Reshaping a nanobody against a Salinimicrobium lipocalin-like protein

The target was a lipocalin-like domain-containing protein from Salinimicrobium, and the binder was a nanobody.

Target sequence: MKKYLLLLAAFGLFLFSSCSEDDDGGETENSIVATWQLTAVNPTIPGWDLSACDENPEITFSTNGSADWTLYDSENNCAAVSSTGDWVKNSDGTYTITIPDVGEFDGTVNFSGANKFTFNTSVQTFPVVLTFEK

Starting nanobody sequence: QVQLQESGGGLVQAGGSLRLSCAASGTKLSDYLNGWYRQAPGKEREFVAAIDSGGDTNYADSVKGRFTISRDNAKNTVYLQMNSLKPEDTAVYYCAVLIYDGGRFSNTAYWGQGTQVTVSS

Here is the predicted structure of the unmutated complex.
Amino acid sequence: MKKYLLLLAAFGLFLFSSCSEDDDGGETENSIVATWQLTAVNPTIPGWDLSACDENPEITFSTNGSADWTLYDSENNCAAVSSTGDWVKNSDGTYTITIPDVGEFDGTVNFSGANKFTFNTSVQTFPVVLTFEK
Amino acid sequence: QVQLQESGGGLVQAGGSLRLSCAASGTKLSDYLNGWYRQAPGKEREFVAAIDSGGDTNYADSVKGRFTISRDNAKNTVYLQMNSLKPEDTAVYYCAVLIYDGGRFSNTAYWGQGTQVTVSS
């Protein structure tokens, strides 16, 4: 699977789209641009156990289209392991998030206030809801 | 070697019921996420139902209230009880299991060969 096919266009499209999530133009904005913790994975997926370490995985979405992921490796004393991926908000309003060595995730973002969102995506075609909180 | 074998398909009248079975070998289904999918001719395979290792279930909107997924851990078998069947439920039904393959966030899906369900009006 080719992981990073979209790198050239993401920068230009991201800046042009204004990253404000302003499809109605006058409303209070919610944006994924921030640092979030992954607090839930539904349904339970083997290998995605959030209780193995005290710290939840974290992801930081930046305006330049980067997605910086940190997880805590339960097999190595919960040592922090980080990698840098990419994200884009597509023209149809969906998001594509790409994390090296983990995968590419397409889906919809739904905010519950400014400090929480869910990402409805899939893992190997199984529907999965990821919950992110500040 | 993981092997999944579906059975229980067939021809049924609209409004009828069928129970599909998926027997597994080479893996313990209760450790993983199990699912049923279906594919009608000329259409993409679509999600139907899943049951996770904790026994929690979820369903596609089109089958909620009519279909029930369950698992018998002693028999290493997943079931799909299909009630109130409609002609649009006609498809090949596949069982699947999402197995943790030892890498960080690394999962592999294994599929059965499928069983045909035909609902006549």
């Amino acid at each position: 699977m080719k992981k990073y096919l979209l790198l050239l266009a993401a920068f230009g499209l991201f800046l042009f789209s204004s990253c404000s999530e302003d499809d109605d133009g006058g409303e209070t904005e919610n944006s994924i641009v921030a640092t979030w913790q992954l607090t839930a994975v539904n349904p339970t997926i083997p290998g995605w156990d959030l209780s193995a370490c005290d710290e939840n995985p974290e992801i930081t979405f930046s305006t330049n289209g980067s997605a910086d992921w940190t997880l805590y490796d339960s097999e190595n004393n919960c040592a922090a392991v980080s990698s840098t991926g990419d994200w884009v908000k597509n023209s149809d309003g969906t998001y594509t998030i790409t994390i090296p060595d983990v995968g590419e995730f397409d889906g919809t973002v739904n905010f519950s206030g400014a400090n929480k969102f869910t990402f409805n995506t899939s893992v190997q075609t199984f529907p999965v809801v990821l919950t992110f909180e500040k | 070697q993981v092997q999944l074998q579906e059975s229980g398909g067939g021809l049924v009248q609209a409004g009828g019921s069928l129970r599909l079975s998926c027997a597994a070998s080479g893996t313990k289904l209760s450790d993983y996420l199990n699912g049923w999918y279906r594919q009608a001719p000329g259409k993409e395979r679509e999600f139907v139902a899943a049951i996770d290792s904790g026994g929690d279930t979820n369903y596609a909107d089109s089958v909620k209230g009519r279909f029930t997924i369950s698992r018998d851990n002693a028999k290493n078998t997943v079931y799909l009880q299909m009630n109130s069947l409609k002609p649009e439920d006609t498809a090949v039904y596949y069982c699947a299991v999402l197995i943790y393959d030892g890498g960080r966030f690394s999962n592999t899906a294994y599929w059965g060969q499928g069983t045909q369900v035909t609902v006549s009006s």

The site on the target took in the stretch from N42 to W48, residues L71, D73, E75 and V81, and the segments from D101 to G103 and V123 to P127. Numbering ran sequentially along each chain, with no antibody scheme. Every structure here, and every gain, loss or tie, was a computed estimate rather than a measurement.

At the outset, binder residues L33, Y37, A96 and L98 surrounded target F126, while binder D52 lay against target P43 and T44. The binder's CDR3 loop reached across to target W48, L71 and V102. Each variant carried substitutions in the binder and was compared with the template, meaning the best design up to that point.

1. The first variant changed N to D at framework-adjacent CDR2 position 58 and L to I at CDR3 position 98. My guess from the modelling was that the pair weakened binding. Isoleucine kept target Q124 and F126 but traded V123 for P46, and binder N107 switched a hydrogen bond from target W48 to Q124. Position 58 only grazed the target in either form. Isoleucine's branch near the backbone may have fitted less well, though the added negative charge could also have mattered.

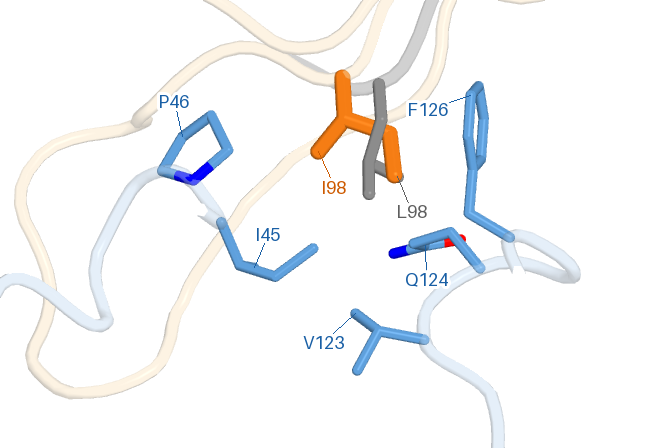
L to I at position 98 beside target P46, V123, Q124 and F126, with the old side chain gray, the new one orange and target residues blue. Throughout, dashed lines are the polar contacts of just the one model drawn; the discussion ignores those that don't recur across predictions.

2. Changing N to P at CDR3 position 107 was predicted to render the binder more potent than the template. Asparagine had hydrogen-bonded to target W48 and the P46 backbone, whereas proline rested against V123. The backbone of binder F105 now bonded to W48, binder L98 reached P46, and binder A50 met F126. Proline probably offered a compact nonpolar surface and steadied the loop. This variant became the template.

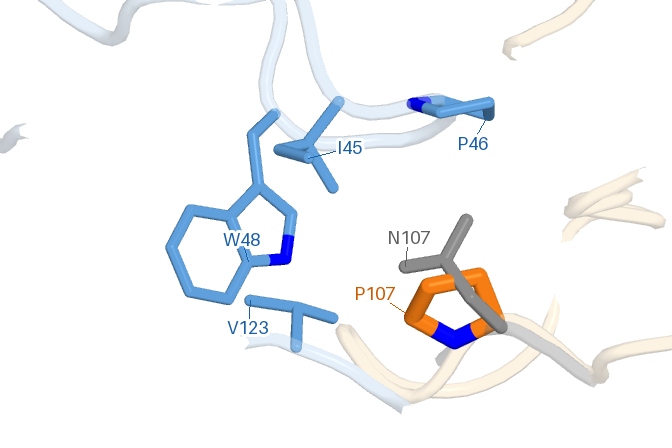
N to P at position 107, with target I45, P46, W48 and V123.

3. After D to Q at CDR2 position 52, the predicted interface was far less stable. Aspartate had fitted against target P43 and T44 and hydrogen-bonded to the T44 backbone. With glutamine, no reliable bound structure emerged, so there were no new contacts to inspect. I inferred that this spot suited a short hydrogen-bond acceptor.

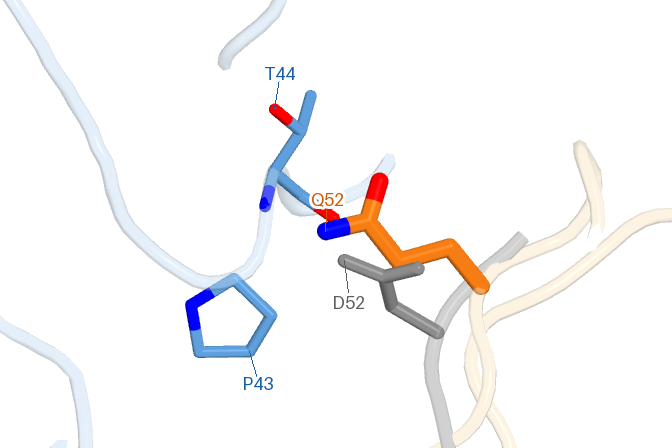
D to Q at position 52, with target P43 and T44.

4. Next came L to I at CDR1 position 33 and S to Q at CDR2 position 53. My guess, on the computed result, was that they greatly weakened binding. Leucine had bridged target P43 and F126, while serine only brushed T44. The variant could not be placed on the target with confidence. Reshaping the bridge seemed the likelier cause, but neither substitution was tested alone.

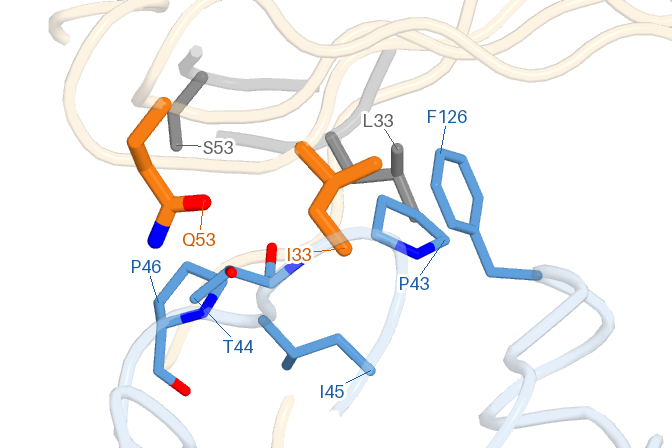
L to I at position 33 and S to Q at position 53, with target P43, T44 and F126.

5. G to R at CDR1 position 35, with L to F at position 98, was expected to leave the binder far less potent. Glycine had sat at the edge of target F126, and leucine had touched I45, P46, Q124 and F126. The modelling settled on no dependable complex. Both replacements were larger, so they may have crowded the space that received F126.

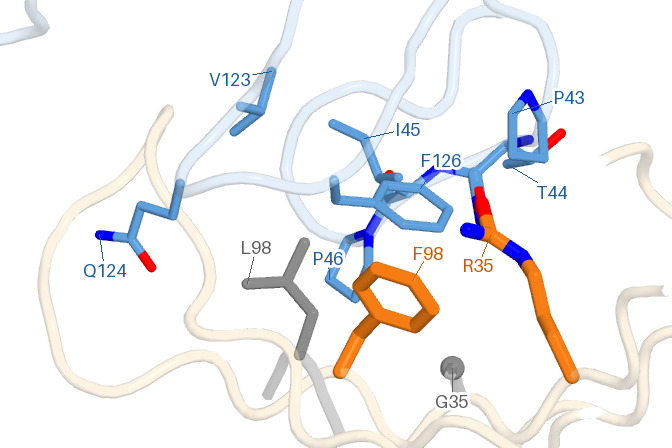
L to F at position 98 and G to R at position 35, with target I45, P46, Q124 and F126.

6. With D to F at position 52 and Y to L at CDR3 position 100, the modelled interface was much less stable. Phenylalanine could not supply aspartate's hydrogen bond to target T44, and leucine replaced a ring that had covered P46 and G47. The binding arrangement was too uncertain to read. Given variant 3, position 52 alone might have explained the loss.

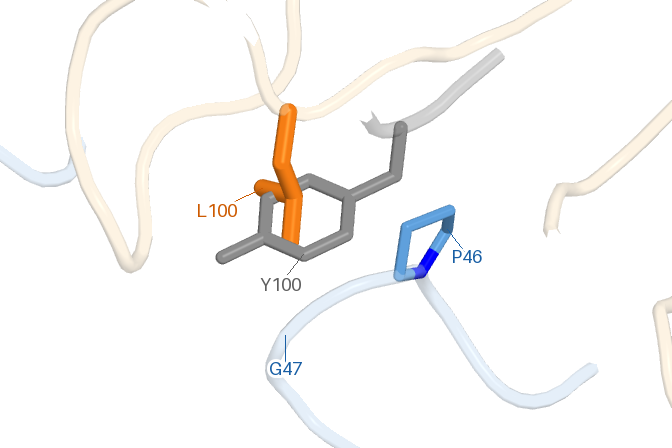
Y to L at position 100, with target P46 and G47.

7. This variant changed Y to F at both CDR1 position 32 and position 100. My reading of the prediction was that binding weakened. Binder F32 kept only a faint touch on target P46, and F100 moved off P46 to lie on I45, G47 and W48. Binder R104 gained a salt bridge to target D73, but binder L98 lost P46, and F105 and S106 lost V102. Removing the hydroxyls apparently rearranged CDR3, and the new contacts did not compensate.

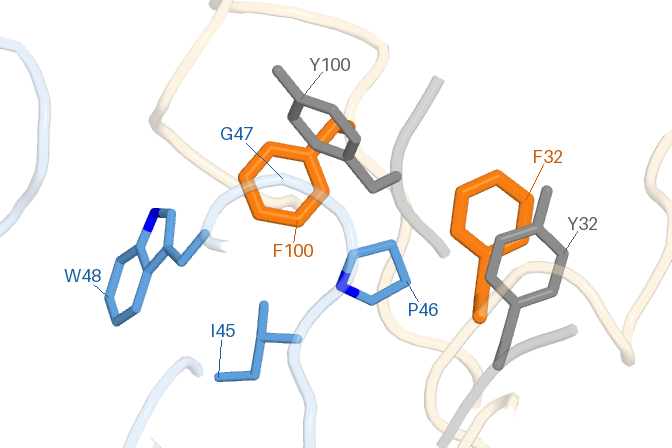
Y to F at positions 100 and 32, with target I45, P46, G47 and W48.

8. R to S at position 104 and P to F at position 107, both in CDR3, were predicted to make the binder much less potent. Position 104 had only glancing contacts before and after. Phenylalanine reached target I45 as well as V123, but binder L98 lost I45 and P46, and the backbone bond from binder F105 to target W48 disappeared. The large ring may have displaced its neighbours, although losing arginine's charge could have contributed.

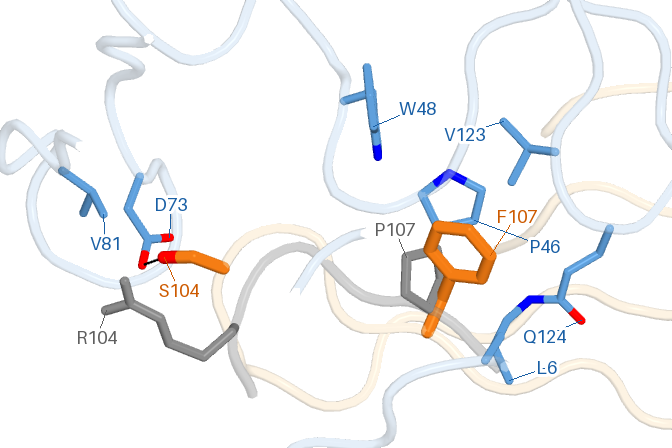
P to F at position 107 and R to S at position 104, with the old binder overlaid on the new pose and target W48, D73, V81 and V123 drawn.

9. Following Y to R at position 100 and S to R at CDR3 position 106, the computed interface was more stable. R100 kept tyrosine's contacts with target P46 and G47 and added salt bridges to D73 and E75. R106 leaned on target V102, giving up serine's hydrogen bonds to the D101 and V102 backbone. Binder F105 gained target D73 and V81, and the P107 backbone bonded to target Q124. Long, positive side chains plausibly suited this acidic region, though the credit belonged to the pair. Both were carried into the new template.

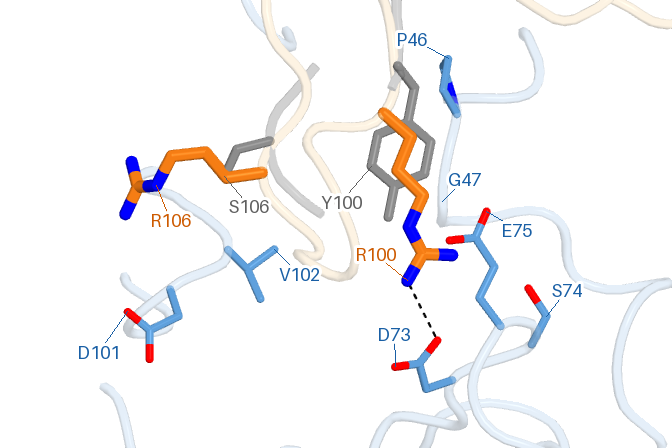
Y to R at position 100 and S to R at position 106, with target P46, D73, E75, D101 and V102.

10. For L to H at position 98 with P to E at position 107, my guess from the calculation was far weaker binding. Leucine and proline had covered a largely nonpolar surface that included target I45, P46, V123 and F126. No trustworthy structure of the complex was obtained. Burying a polar ring and a negative charge there was probably costly.

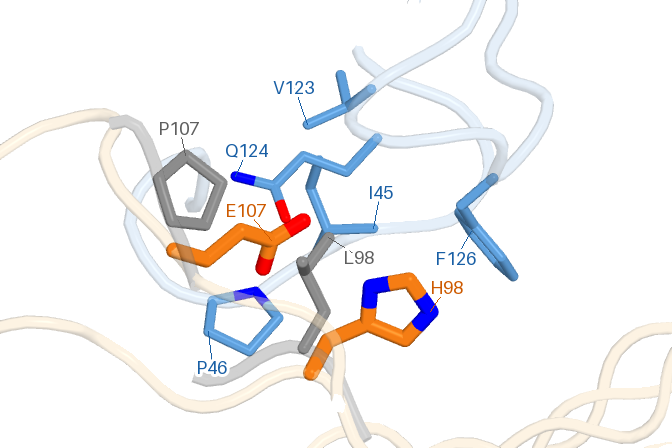
P to E at position 107 and L to H at position 98, with target I45, P46, V123, Q124 and F126.

11. Y in place of D at position 52 was predicted to render the binder far less potent. Tyrosine touched target P43 and hydrogen-bonded to N42, but lost T44 and its backbone bond. Binder Y32 came off target P46, A50 came off F126, and Y37 lost a hydrogen bond to T125 while gaining P127. The bulky ring seemed to shift the wider interface, consistent with a need for a short residue here.

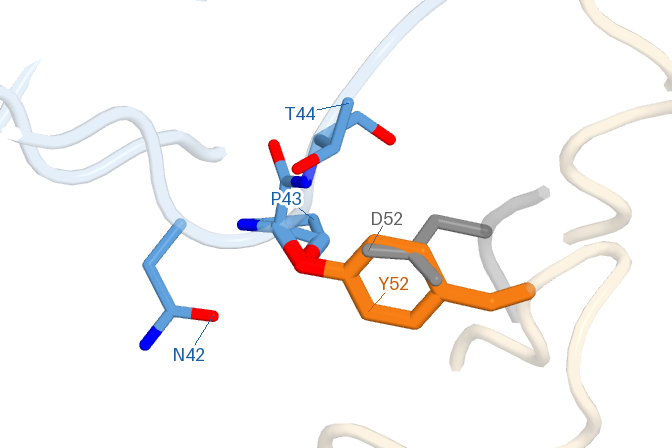
D to Y at position 52, with target N42, P43 and T44.

12. After G to L at CDR2 position 54 and F to L at CDR3 position 105, the modelled interface was about as stable as before. L54 skimmed target T44, where glycine had made no lasting contact. Of phenylalanine's partners, target W48, L71, D73, V81 and V102, L105 kept only V102, and binder R100 lost target G47. The contacts did not explain the tie, and the template stayed unchanged.

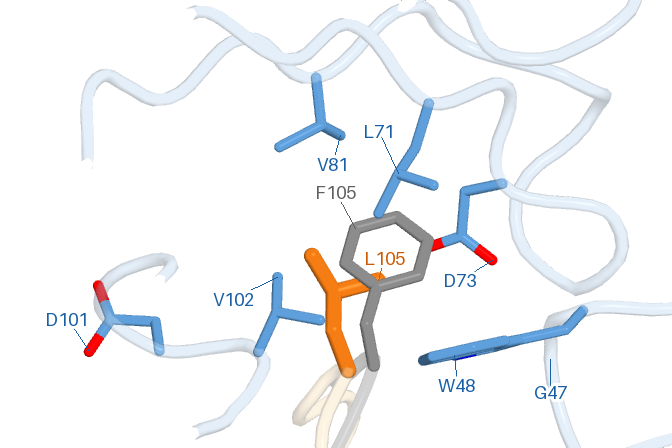
F to L at position 105, with target W48, L71, D73, V81 and V102.

13. This variant combined Y to Q at position 32 with G to L at position 54. My guess, following the prediction, was that they strengthened binding. Glutamine only grazed target P46, where tyrosine had rested, L54 again skimmed T44, and binder L98 lost target I45. Nothing in these contacts accounted for the gain, and neither substitution had been tried alone. The variant became the template.

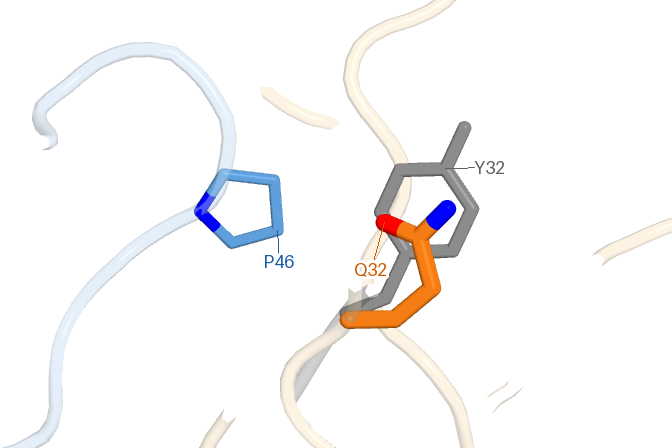
Y to Q at position 32, with target P46.

14. R to Q at position 100 and P to V at position 107 were expected to leave the binder about equally potent. Q100 kept target P46 but lost G47 and the salt bridges to D73 and E75. V107 moved from target V123 and Q124 to I45 and P46. Binder F105 lost target V81 and R106 lost V102, but R104 formed a salt bridge with D73 and bonded to the G47 backbone. One arginine may have stood in for another. The template was retained.

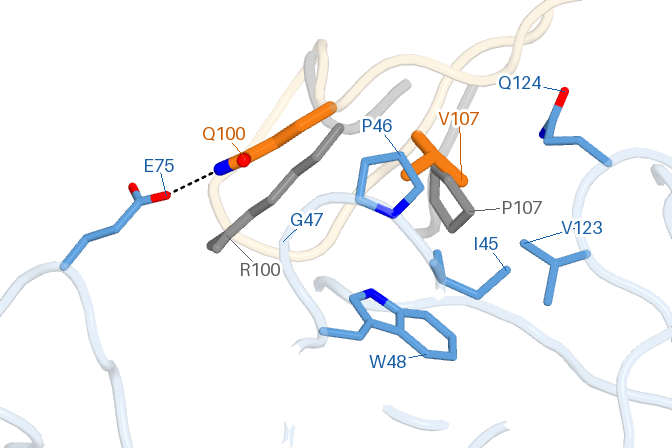
R to Q at position 100 and P to V at position 107, with target I45, P46, G47, E75 and V123.

15. With N to D at CDR1 position 34 and L to S at position 98, the predicted interface was less stable. Position 34 stayed at the margin of target F126. Serine kept F126 but lost P46 and Q124, and binder A96 lost F126, although binder P107 settled against Q124. Serine probably left the space underfilled, and the new charge may have added to the cost.

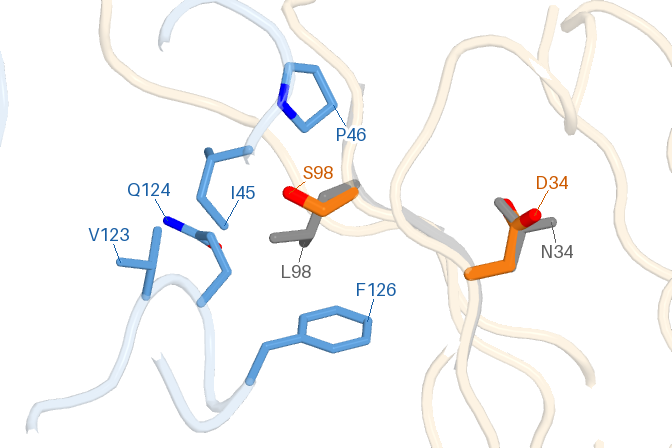
L to S at position 98 and N to D at position 34, with target P46, Q124 and F126.

16. For S to D at position 53 and L to A at position 98, my guess from the model was weaker binding. D53 made firmer contact with target T44 than serine had, and binder A109 reached target Q124. However, A98 kept only F126, and binder A96 again lost F126. The resemblance to variant 15 suggested that the missing bulk of leucine mattered.

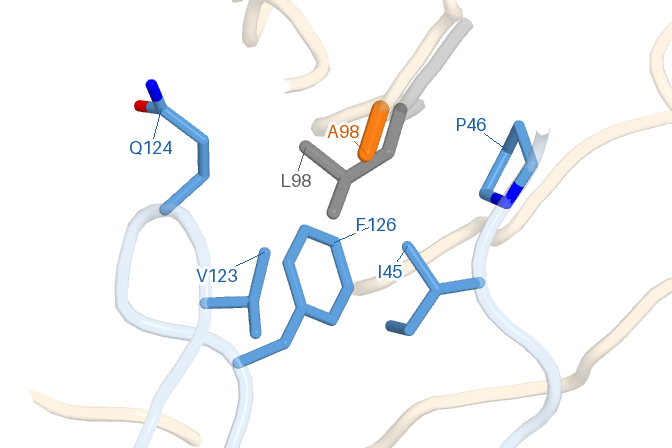
L to A at position 98, with target P46, Q124 and F126.

The best design overall was variant 13, which had a confidently modelled interface and was predicted to bind far better than the starting nanobody. It carried Y to Q at position 32, G to L at position 54, Y to R at position 100, S to R at position 106 and N to P at position 107.

Final nanobody sequence: QVQLQESGGGLVQAGGSLRLSCAASGTKLSDQLNGWYRQAPGKEREFVAAIDSLGDTNYADSVKGRFTISRDNAKNTVYLQMNSLKPEDTAVYYCAVLIRDGGRFRPTAYWGQGTQVTVSS

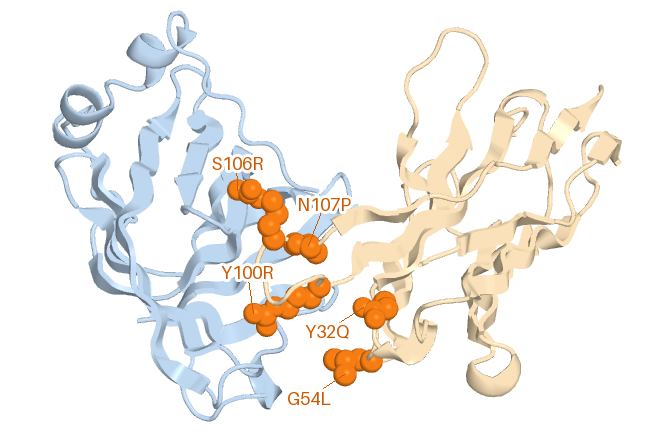
The whole final complex, with the target pale blue, the binder pale orange and side chains that differ from the start as orange spheres.

So what did this target want? The predictions favored a close-fitting, mostly nonpolar surround for target F126, built from binder L33, Y37, A50, A96 and L98, with Y37 also hydrogen-bonding to the target and F47 resting on target P127. Every variant that replaced L98 fared worse, although each carried a second substitution. At binder position 52, the predictions favored a short aspartate bonded to the target T44 backbone.

In CDR3, they favored a compact nonpolar residue at position 107, with proline the only substitution to help on its own and valine tolerated in one pairing. They also favored arginine within reach of target D73 and E75, as in the R100 and R106 pair. Binder F105 made broad contact, but leucine was tolerated there in one pairing, and Q32 and L54 helped together for unclear reasons. The changes to avoid, by these estimates, were longer or aromatic residues at position 52, crowding or hollowing the space around target F126, and probably a bulky or charged residue at position 107.